Scientist: The target is a bacterial acylphosphatase, possibly one domain of a longer protein.
Target sequence: MAADRAATHLILHGRVQGVFYRDWTVETARGLGLTGWVRNLPNGTVEAQLEGDEGAVAQMIEEMRDGPPRASVDRIERRDTEPQGFDSFARR
Starting binder sequence: SAARERAQRRIDRLLRRMGIEPGSPEQDEAFVLLDAAIESLADQERIVDRLERLPSLNERRSTPAEAVRDLARALRALQ

This is the structural model for those sequences.
């Protein structure tokens, strides 16, 4: 239980920029008690780092498959990482 | 969230009033501009309030491209 912190790096593909995805991500991740960050990449994708309870990370990823109403997520690249110890969740 | 969905519907209505149709390339361009300017739900509500009060954005523009340019100009002025 105490060792169940998860850290995951994501790249999201699809119609994920210009649809308020980052703002939605910050709001949703904070609601799940997660820390980390989200940003737009120049190639049109969204990049995120999620850290926190393993169950909350899993739930967040499922929420991100839907995203905000105008988003269309085609694929999520996921790579588990070592936790970096962020104290908040914010846009970069 | 219901508040976010309400704010989004206001944006949709504003864009249609300006002559930007759903599904158009100009809608995509407008959302890119808005997404860059809006960092939170509070920002979204504040910016939409300000845009709805601008006379130049309360009427259909001559072309959808003109509407996007007018939106960009208005967003810049609100900075």
């Amino acid at each position: 239980m105490a060792a169940d912190r998860a850290a995951t790096h994501l790249i999201l593909h699809g119609r994920v920029q210009g649809v308020f995805y980052r703002d939605w991500t910050v709001e949703t991740a904070r609601g799940l008690g997660l820390t980390g960050w989200v940003r737009n990449l120049p190639n049109g994708t969204v990049e995120a780092q999620l850290e926190g309870d393993e169950g909350a990370v899993a739930q967040m990823i499922e929420e991100m498959r839907d995203g905000p109403p105008r988003a269309s997520v085609d694929r999520i690249e996921r790579r588990d990482t070592e936790p970096q110890g962020f104290d908040s969740f914010a846009r970069r | 969230s219901a508040a976010r969905e309400r704010a989004q519907r206001r944006i949709d209505r504003l864009l249609r009033r300006m002559g930007i149709e759903p599904g158009s390339p100009e809608q995509d361009e407008a959302f890119v501009l808005l997404d860059a300017a809006i960092e939170s739900l509070a920002d979204q509500e504040r910016i939409v309030d300000r845009l709805e009060r601008l006379p130049s954005l309360n009427e259909r523009r001559s072309t959808p491209a003109e509407a996007v340019r007018d939106l960009a100009r208005a967003l810049r002025a609100l900075q």
The structures here are models, and every verdict on binding is also computed, read from how a structure prediction model rates the interface; none of it is measured. First trial: does the mutation R4→F, in the binder's first helix, weaken binding?

Colleague: No, the prediction is that it strengthens it, by a plain margin. In the starting design, the binder's R4 forms salt bridges with the target's D23 and E27. F4 gives those up and packs against the target's F20, D23, W24 and P68. The likely reason is that an aromatic ring suits a patch containing F20, W24 and P68 better than a charge does. The gain comes even though the binder's I38 loses its contact with F20. R4→F is carried forward, so the running best now has F4.

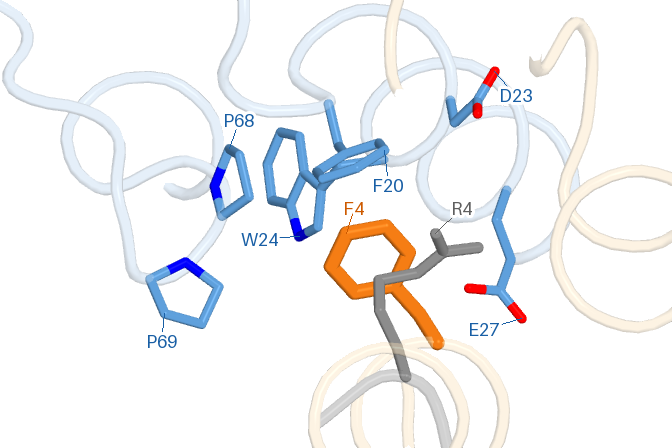
Close-up of R4→F, with the old side chain gray, the new one orange, and the target's F20, D23, W24, E27, P68 and P69 blue. Only one of the repeated predictions is pictured each time, with dashes for its possible hydrogen bonds; some don't hold up in repeat predictions, and the text doesn't count them.

Scientist: Next is L34→N, in the binder's second helix. Does this mutation make the binder stick better to the target?

Colleague: No, it is predicted to make binding far worse. In the running best, L34 is a greasy side chain resting on the target's F20. With N34 the model no longer settles on a trustworthy placement of the binder, so there are no new contacts to read. Asparagine is polar and probably a poor partner for the ring of F20. The mutation is dropped.

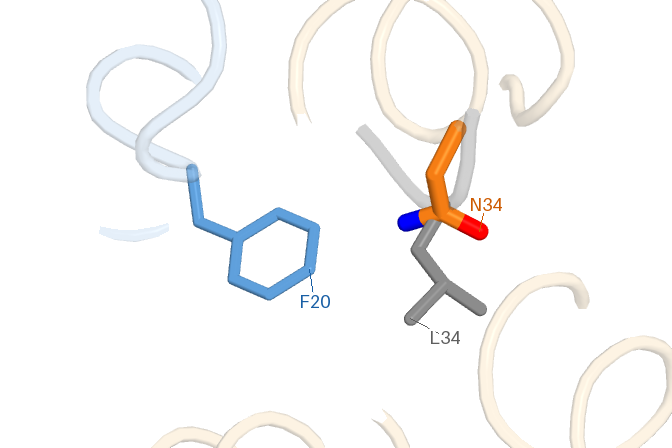
Close-up of L34→N, with the target's F20.

Scientist: Predict the direction in which Q8→Y, in the first helix, shifts affinity for the target.

Colleague: Neither direction; computed affinity stays about where it was. Q8 already packs on the target's F20. Y8 keeps that contact and adds P69 and R70, so the larger side chain covers more of the target. The extra contact doesn't turn into a predicted gain, and the contacts don't say why. The running best keeps Q8.

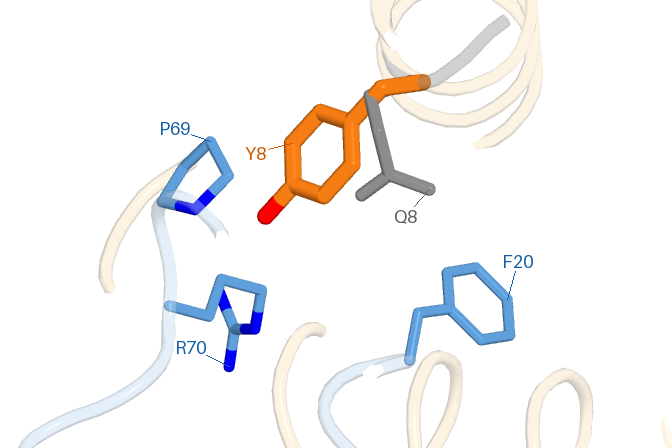
Close-up of Q8→Y, with the target's F20, P69 and R70.

Scientist: Now the loop at the start of the binder. Is the S1→Y variant predicted to bind the target more strongly?

Colleague: No, it appears to bind more weakly. The small S1 makes a hydrogen bond to the target's E27 and packs against it. Y1 leaves E27 and rests on T28 instead. Elsewhere, the binder's I38 and Q44 both gain contact with F20, but that doesn't rescue the prediction. Losing a polar partner for the charged E27 may be what costs it. S1 stays.

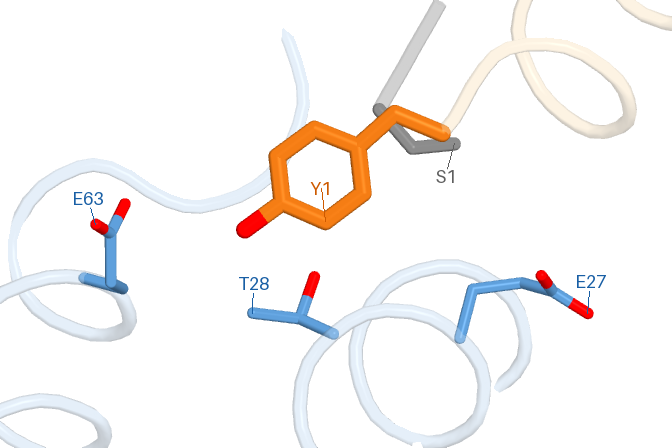
Close-up of S1→Y, with the target's E27, T28 and E63.

Scientist: If the D35→F variant, in the second helix, were made, would it lose grip on the target?

Colleague: Yes, its grip is expected to loosen, and by a lot. D35 does several jobs in the running best: a salt bridge with the target's R22, hydrogen bonds to the backbone of G18 and F20, and packing against those same two residues. F35 leaves the model without a dependable placement, so its contacts can't be read. Phenylalanine has no charge to offer R22, which probably accounts for much of the fall. D35 is retained.

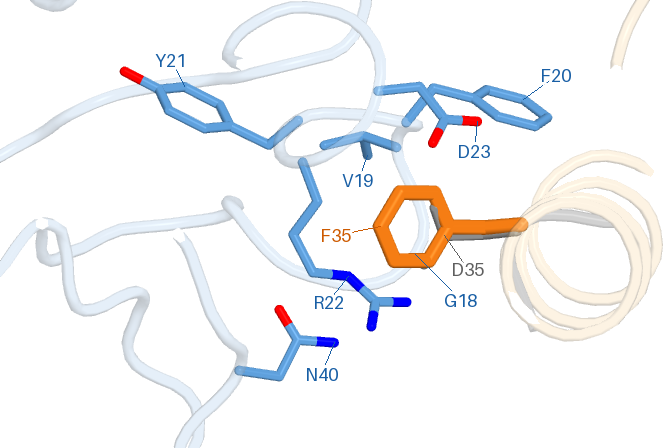
Close-up of D35→F, the variant laid onto the earlier design's pose, with the target's G18, V19, F20, Y21, R22, D23 and N40.

Scientist: Describe the change in predicted affinity resulting from D28→Y, one of the other acids in that helix.

Colleague: Predicted affinity falls, plainly though not drastically. D28 is only just within reach of the target's R15 in the running best. Y28 touches Q17 and G18 just as lightly. Both contacts are slight, so the inference is a modest one: a negative charge near R15 is probably worth more here than an uncharged ring. D28 stays.

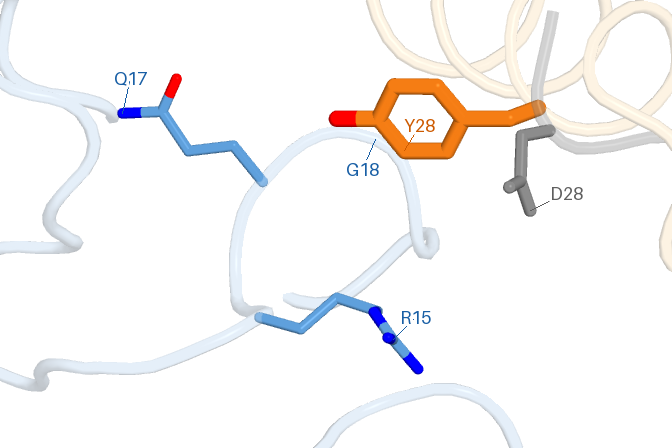
Close-up of D28→Y, with the target's R15, Q17 and G18.

Scientist: Back to position 35 with a different side chain. Does D35→M weaken binding?

Colleague: Yes, and the predicted loss is again large. The same set of D35 contacts is at stake: the salt bridge with the target's R22, the hydrogen bonds to the backbone of G18 and F20, and the packing around them. M35, like F35, gives no placement that can be relied on. Methionine is flexible and not aromatic, so the trouble probably lies in losing the acid rather than in the shape of one replacement. D35 stays.

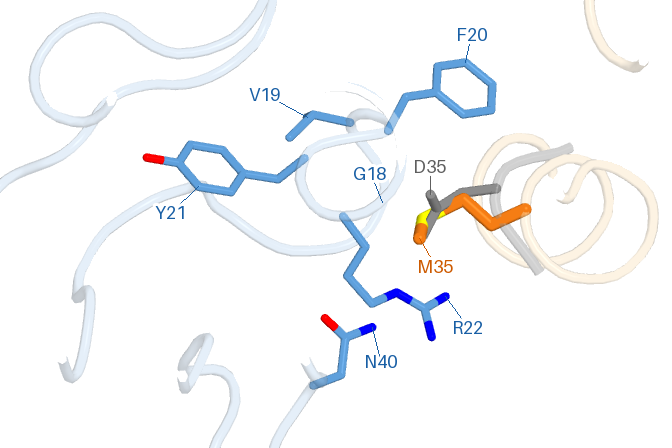
Close-up of D35→M, with the target's G18, V19, F20, Y21, R22 and N40.

Scientist: A small change near the start of the first helix: does A3→G make the binder stick better to the target?

Colleague: No, binding is predicted to stay roughly where it was. A3 just grazes the target's E27, and G3 does the same. Around it, the backbone of the binder's F4 picks up a hydrogen bond to E27, and E39 comes to rest on R91, without a visible benefit. With so little side chain involved, a small effect is unsurprising. The running best keeps A3.

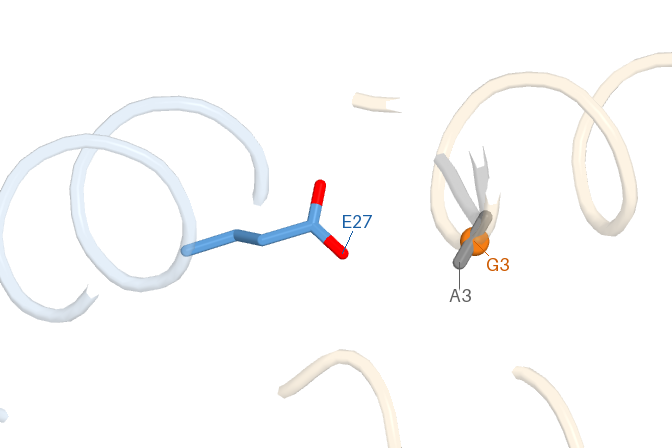
Close-up of A3→G, with the target's E27.

Scientist: Predict the direction in which F31→Y, in the second helix, shifts affinity.

Colleague: Upward; affinity likely rises, by a plain step. F31 packs on the target's F20 and R70. In this model Y31 keeps R70 but no longer counts F20 among its contacts, while the binder's E39 gains a contact with R91. Tyrosine is still aromatic but has a polar hydroxyl, which may sit more comfortably beside a charged arginine. The contacts alone don't settle it. F31→Y is carried forward, so the running best now has F4 and Y31.

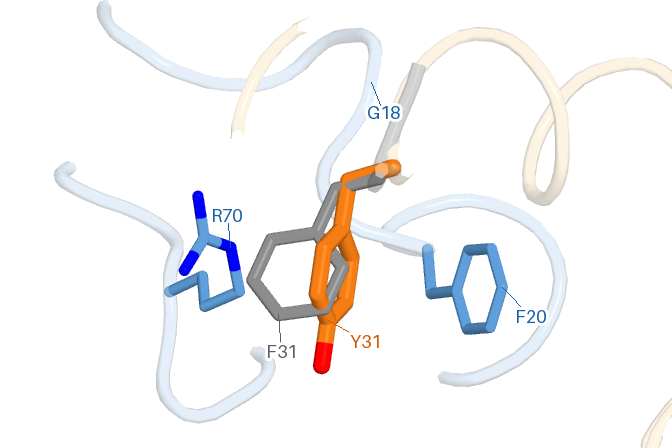
Close-up of F31→Y, with the target's G18, F20 and R70.

Scientist: With Y31 in place, Q8→Y comes up again. Is this variant predicted to bind the target more strongly than the new running best?

Colleague: No, this time it appears to bind more weakly. Y8 packs on the target's F20, P69 and R70, and even gains a hydrogen bond to the backbone of V19. But the binder's F4 loses F20 and P68 and shifts to E27, and the backbone of S40 loses its hydrogen bond to D23. E39 does gain a backbone hydrogen bond to R91. The inference is that the bulky Y8 competes with F4 for the same patch. Q8 stays.

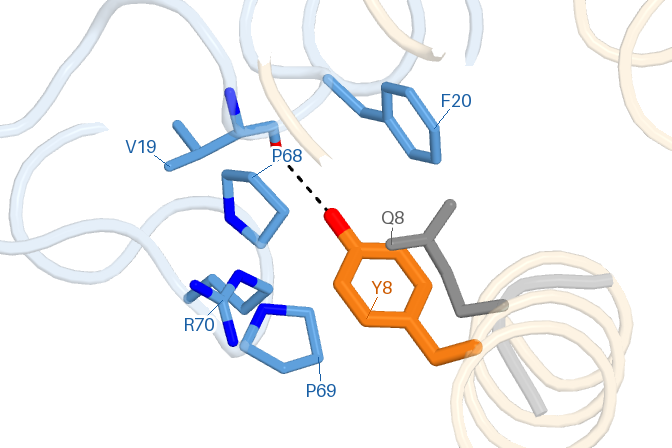
Close-up of Q8→Y in the design with Y31, with the target's V19, F20, P68, P69 and R70.

Scientist: If F4→W were made, putting a larger aromatic at position 4, would the binder lose grip on the target?

Colleague: Yes, its grip is predicted to loosen. F4 packs on the target's F20, D23, W24, P68 and P69. W4 holds on to F20, D23 and W24 and adds E27, with a hydrogen bond, but gives up both prolines. The binder's Q8 also trades F20 for P69. Tryptophan may simply be too large to fit this patch as well as phenylalanine does. F4 stays.

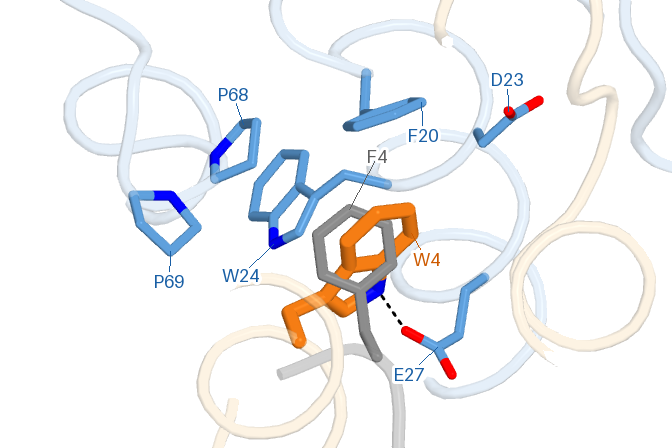
Close-up of F4→W, with the target's F20, D23, W24, E27, P68 and P69.

Scientist: Describe the change in predicted affinity resulting from S40→A, in the loop before the third helix.

Colleague: Predicted affinity falls a long way. In the running best, the backbone of S40 hydrogen-bonds to the target's D23; A40 has no steady contact with the target. The side chain of D35 also loses its hydrogen bond to the backbone of G18. There are gains too: F4's backbone bonds to E27, I38 packs on D23, and E39 packs on R22. Alanine has the same kind of backbone as serine, so these contacts don't really explain so large a drop. S40 stays.

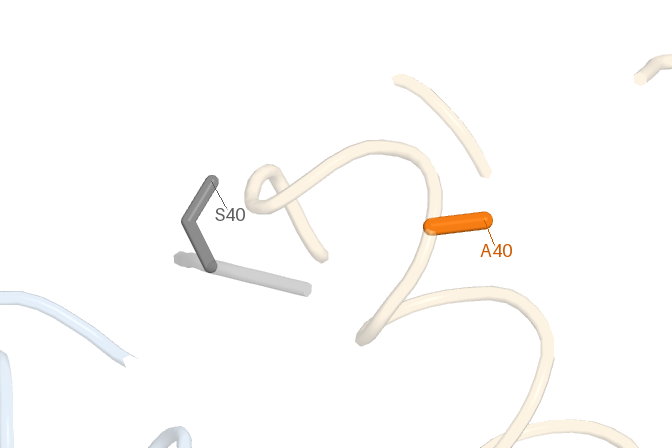
Close-up of S40→A, the old binder laid onto the new pose, with no target residue near enough to be drawn.

Scientist: Same loop, two residues earlier: does I38→S weaken binding?

Colleague: No, the prediction is that it strengthens it, again plainly. I38 packs on the target's F20, and its backbone hydrogen-bonds to R91. S38 keeps the backbone bond and swaps the greasy contact for a hydrogen bond to D23. Two other contacts disappear: Q8 on F20, and D35's hydrogen bond to the backbone of F20. A small polar side chain probably suits the charged D23 better than isoleucine does. I38→S is carried forward, joining F4 and Y31.

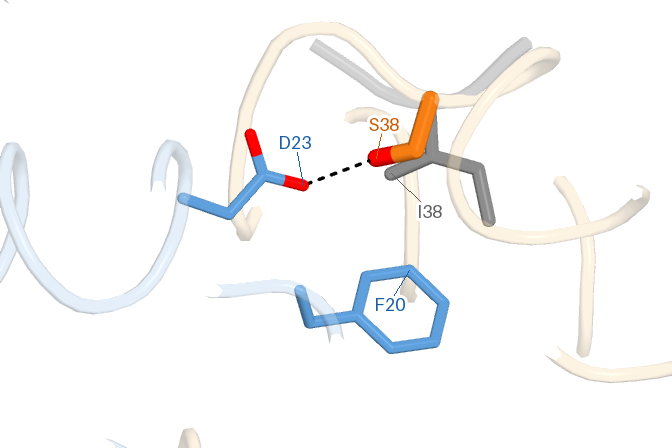
Close-up of I38→S, with the target's F20 and D23.

Scientist: Does V32→A, in the second helix, make the binder stick better to the target?

Colleague: No, binding is predicted to stay about level. V32 only brushes the target's G18, and A32 does likewise. Trimming a side chain that makes so little contact probably costs little. The running best keeps V32.

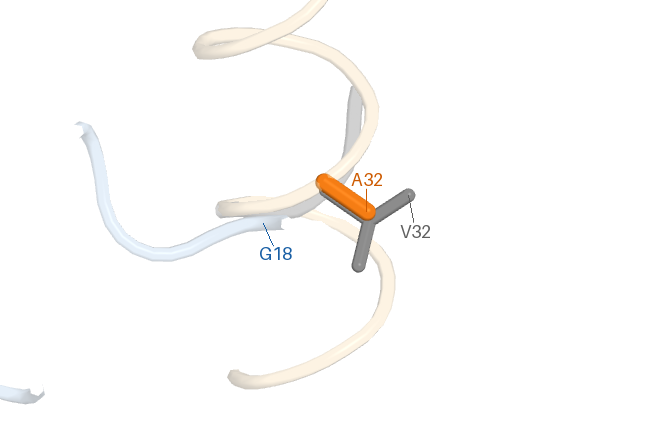
Close-up of V32→A, with the target's G18.

Scientist: Predict the direction in which E39→D, in the loop, shifts affinity.

Colleague: Neither direction; affinity is likely unchanged. E39 packs against the target's R91, while the shorter D39 forms a salt bridge with it. Both side chains carry a negative charge to set against the arginine, which may be why the model hardly separates them. E39 stays.

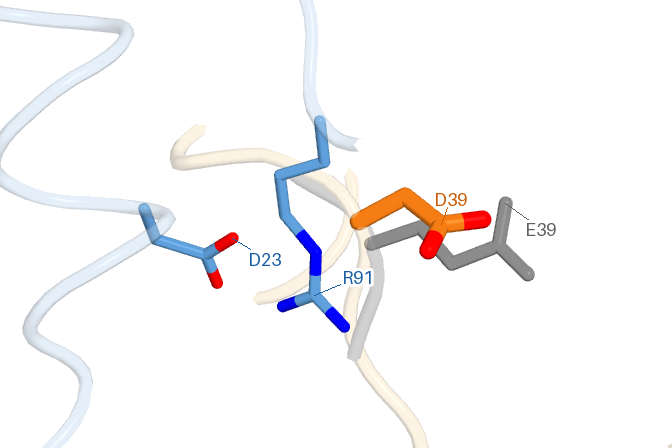
Close-up of E39→D, with the target's D23 and R91.

Scientist: Is the L41→P variant, at the start of the third helix, predicted to bind the target more strongly?

Colleague: Yes, it appears to bind more strongly, by a plain margin. L41 packs only on the target's E27, whereas P41 reaches D23, V26 and E27. The binder's S1 also gains a hydrogen bond to E27. Against that, E39 loses its packing on R91 and the backbone of S40 loses its bond to D23. Proline is often well tolerated at the first turn of a helix, so the wider contact probably comes at little structural cost. L41→P is carried forward with F4, Y31 and S38.

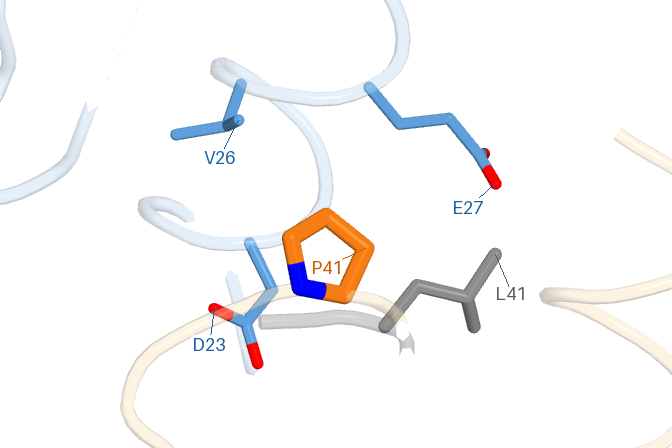
Close-up of L41→P, with the target's D23, V26 and E27.

Scientist: If Q44→L, further along the third helix, were made, would the binder lose grip on the target?

Colleague: Yes, its grip is predicted to loosen. Q44 packs on the target's F20, and so does L44. Nearby contacts even increase: Q8 reaches P69, D35 bonds to the backbone of F20, and the backbone of S40 bonds to D23. Nothing in these contacts explains the loss. Q44 stays.

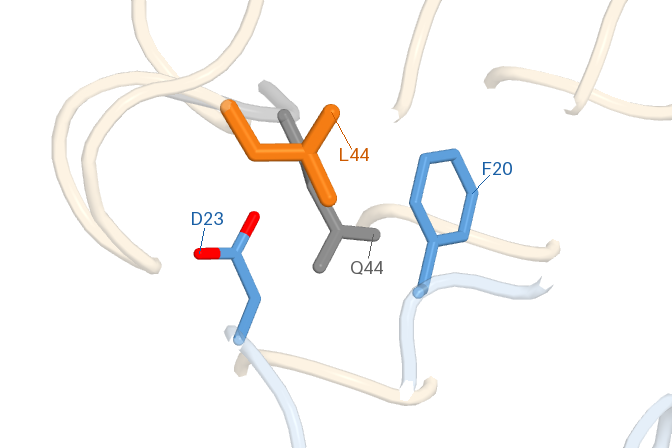
Close-up of Q44→L, with the target's F20 and D23.

Scientist: So which design comes out on top overall?

Colleague: The one carrying R4→F, F31→Y, I38→S and L41→P together. It is predicted to bind far better than the starting design, and the model is confident of its interface.
Final binder sequence: SAAFERAQRRIDRLLRRMGIEPGSPEQDEAYVLLDAASESPADQERIVDRLERLPSLNERRSTPAEAVRDLARALRALQ

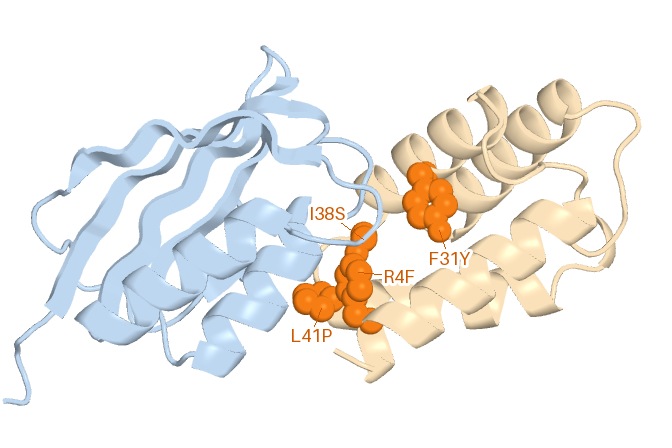
The whole final complex, target pale blue and binder pale orange, with the side chains that differ from the start as orange spheres.

Scientist: What does this target want from a binder?

Colleague: The predictions favor a binder built around the target's F20. In the final model, F4, I11, Y31, L34, D35 and Q44 all touch it. Position 34 needs a greasy side chain, since asparagine there is heavily penalized. Position 4 favors phenylalanine over both arginine and tryptophan: an aromatic, but not the largest. Position 31 favors tyrosine over phenylalanine, next to R70.

Around that center, charge matters. Position 35 should remain an acid facing R22 and the backbone of G18, as both uncharged replacements fare very badly. Position 28 also favors its acid, near R15 and R70, over tyrosine. At position 39, either acid serves opposite R91.

Near D23 and E27, the predictions favor small or compact side chains: serine over tyrosine at position 1, serine over isoleucine at 38, and proline over leucine at 41. Serine at 40 is strongly favored over alanine, for reasons the contacts leave unclear.

As for what to avoid, don't assume that more contact or more grease helps. Tyrosine at position 8 is neutral in one background and harmful in another, and leucine at 44 loses to glutamine while touching the same residue. Nor is every salt bridge worth keeping, as R4 shows. Positions 3 and 32 tolerate the small changes tried and offer little leverage. I11 and Q27 also touch the target, but no mutation tests them, so their importance remains open.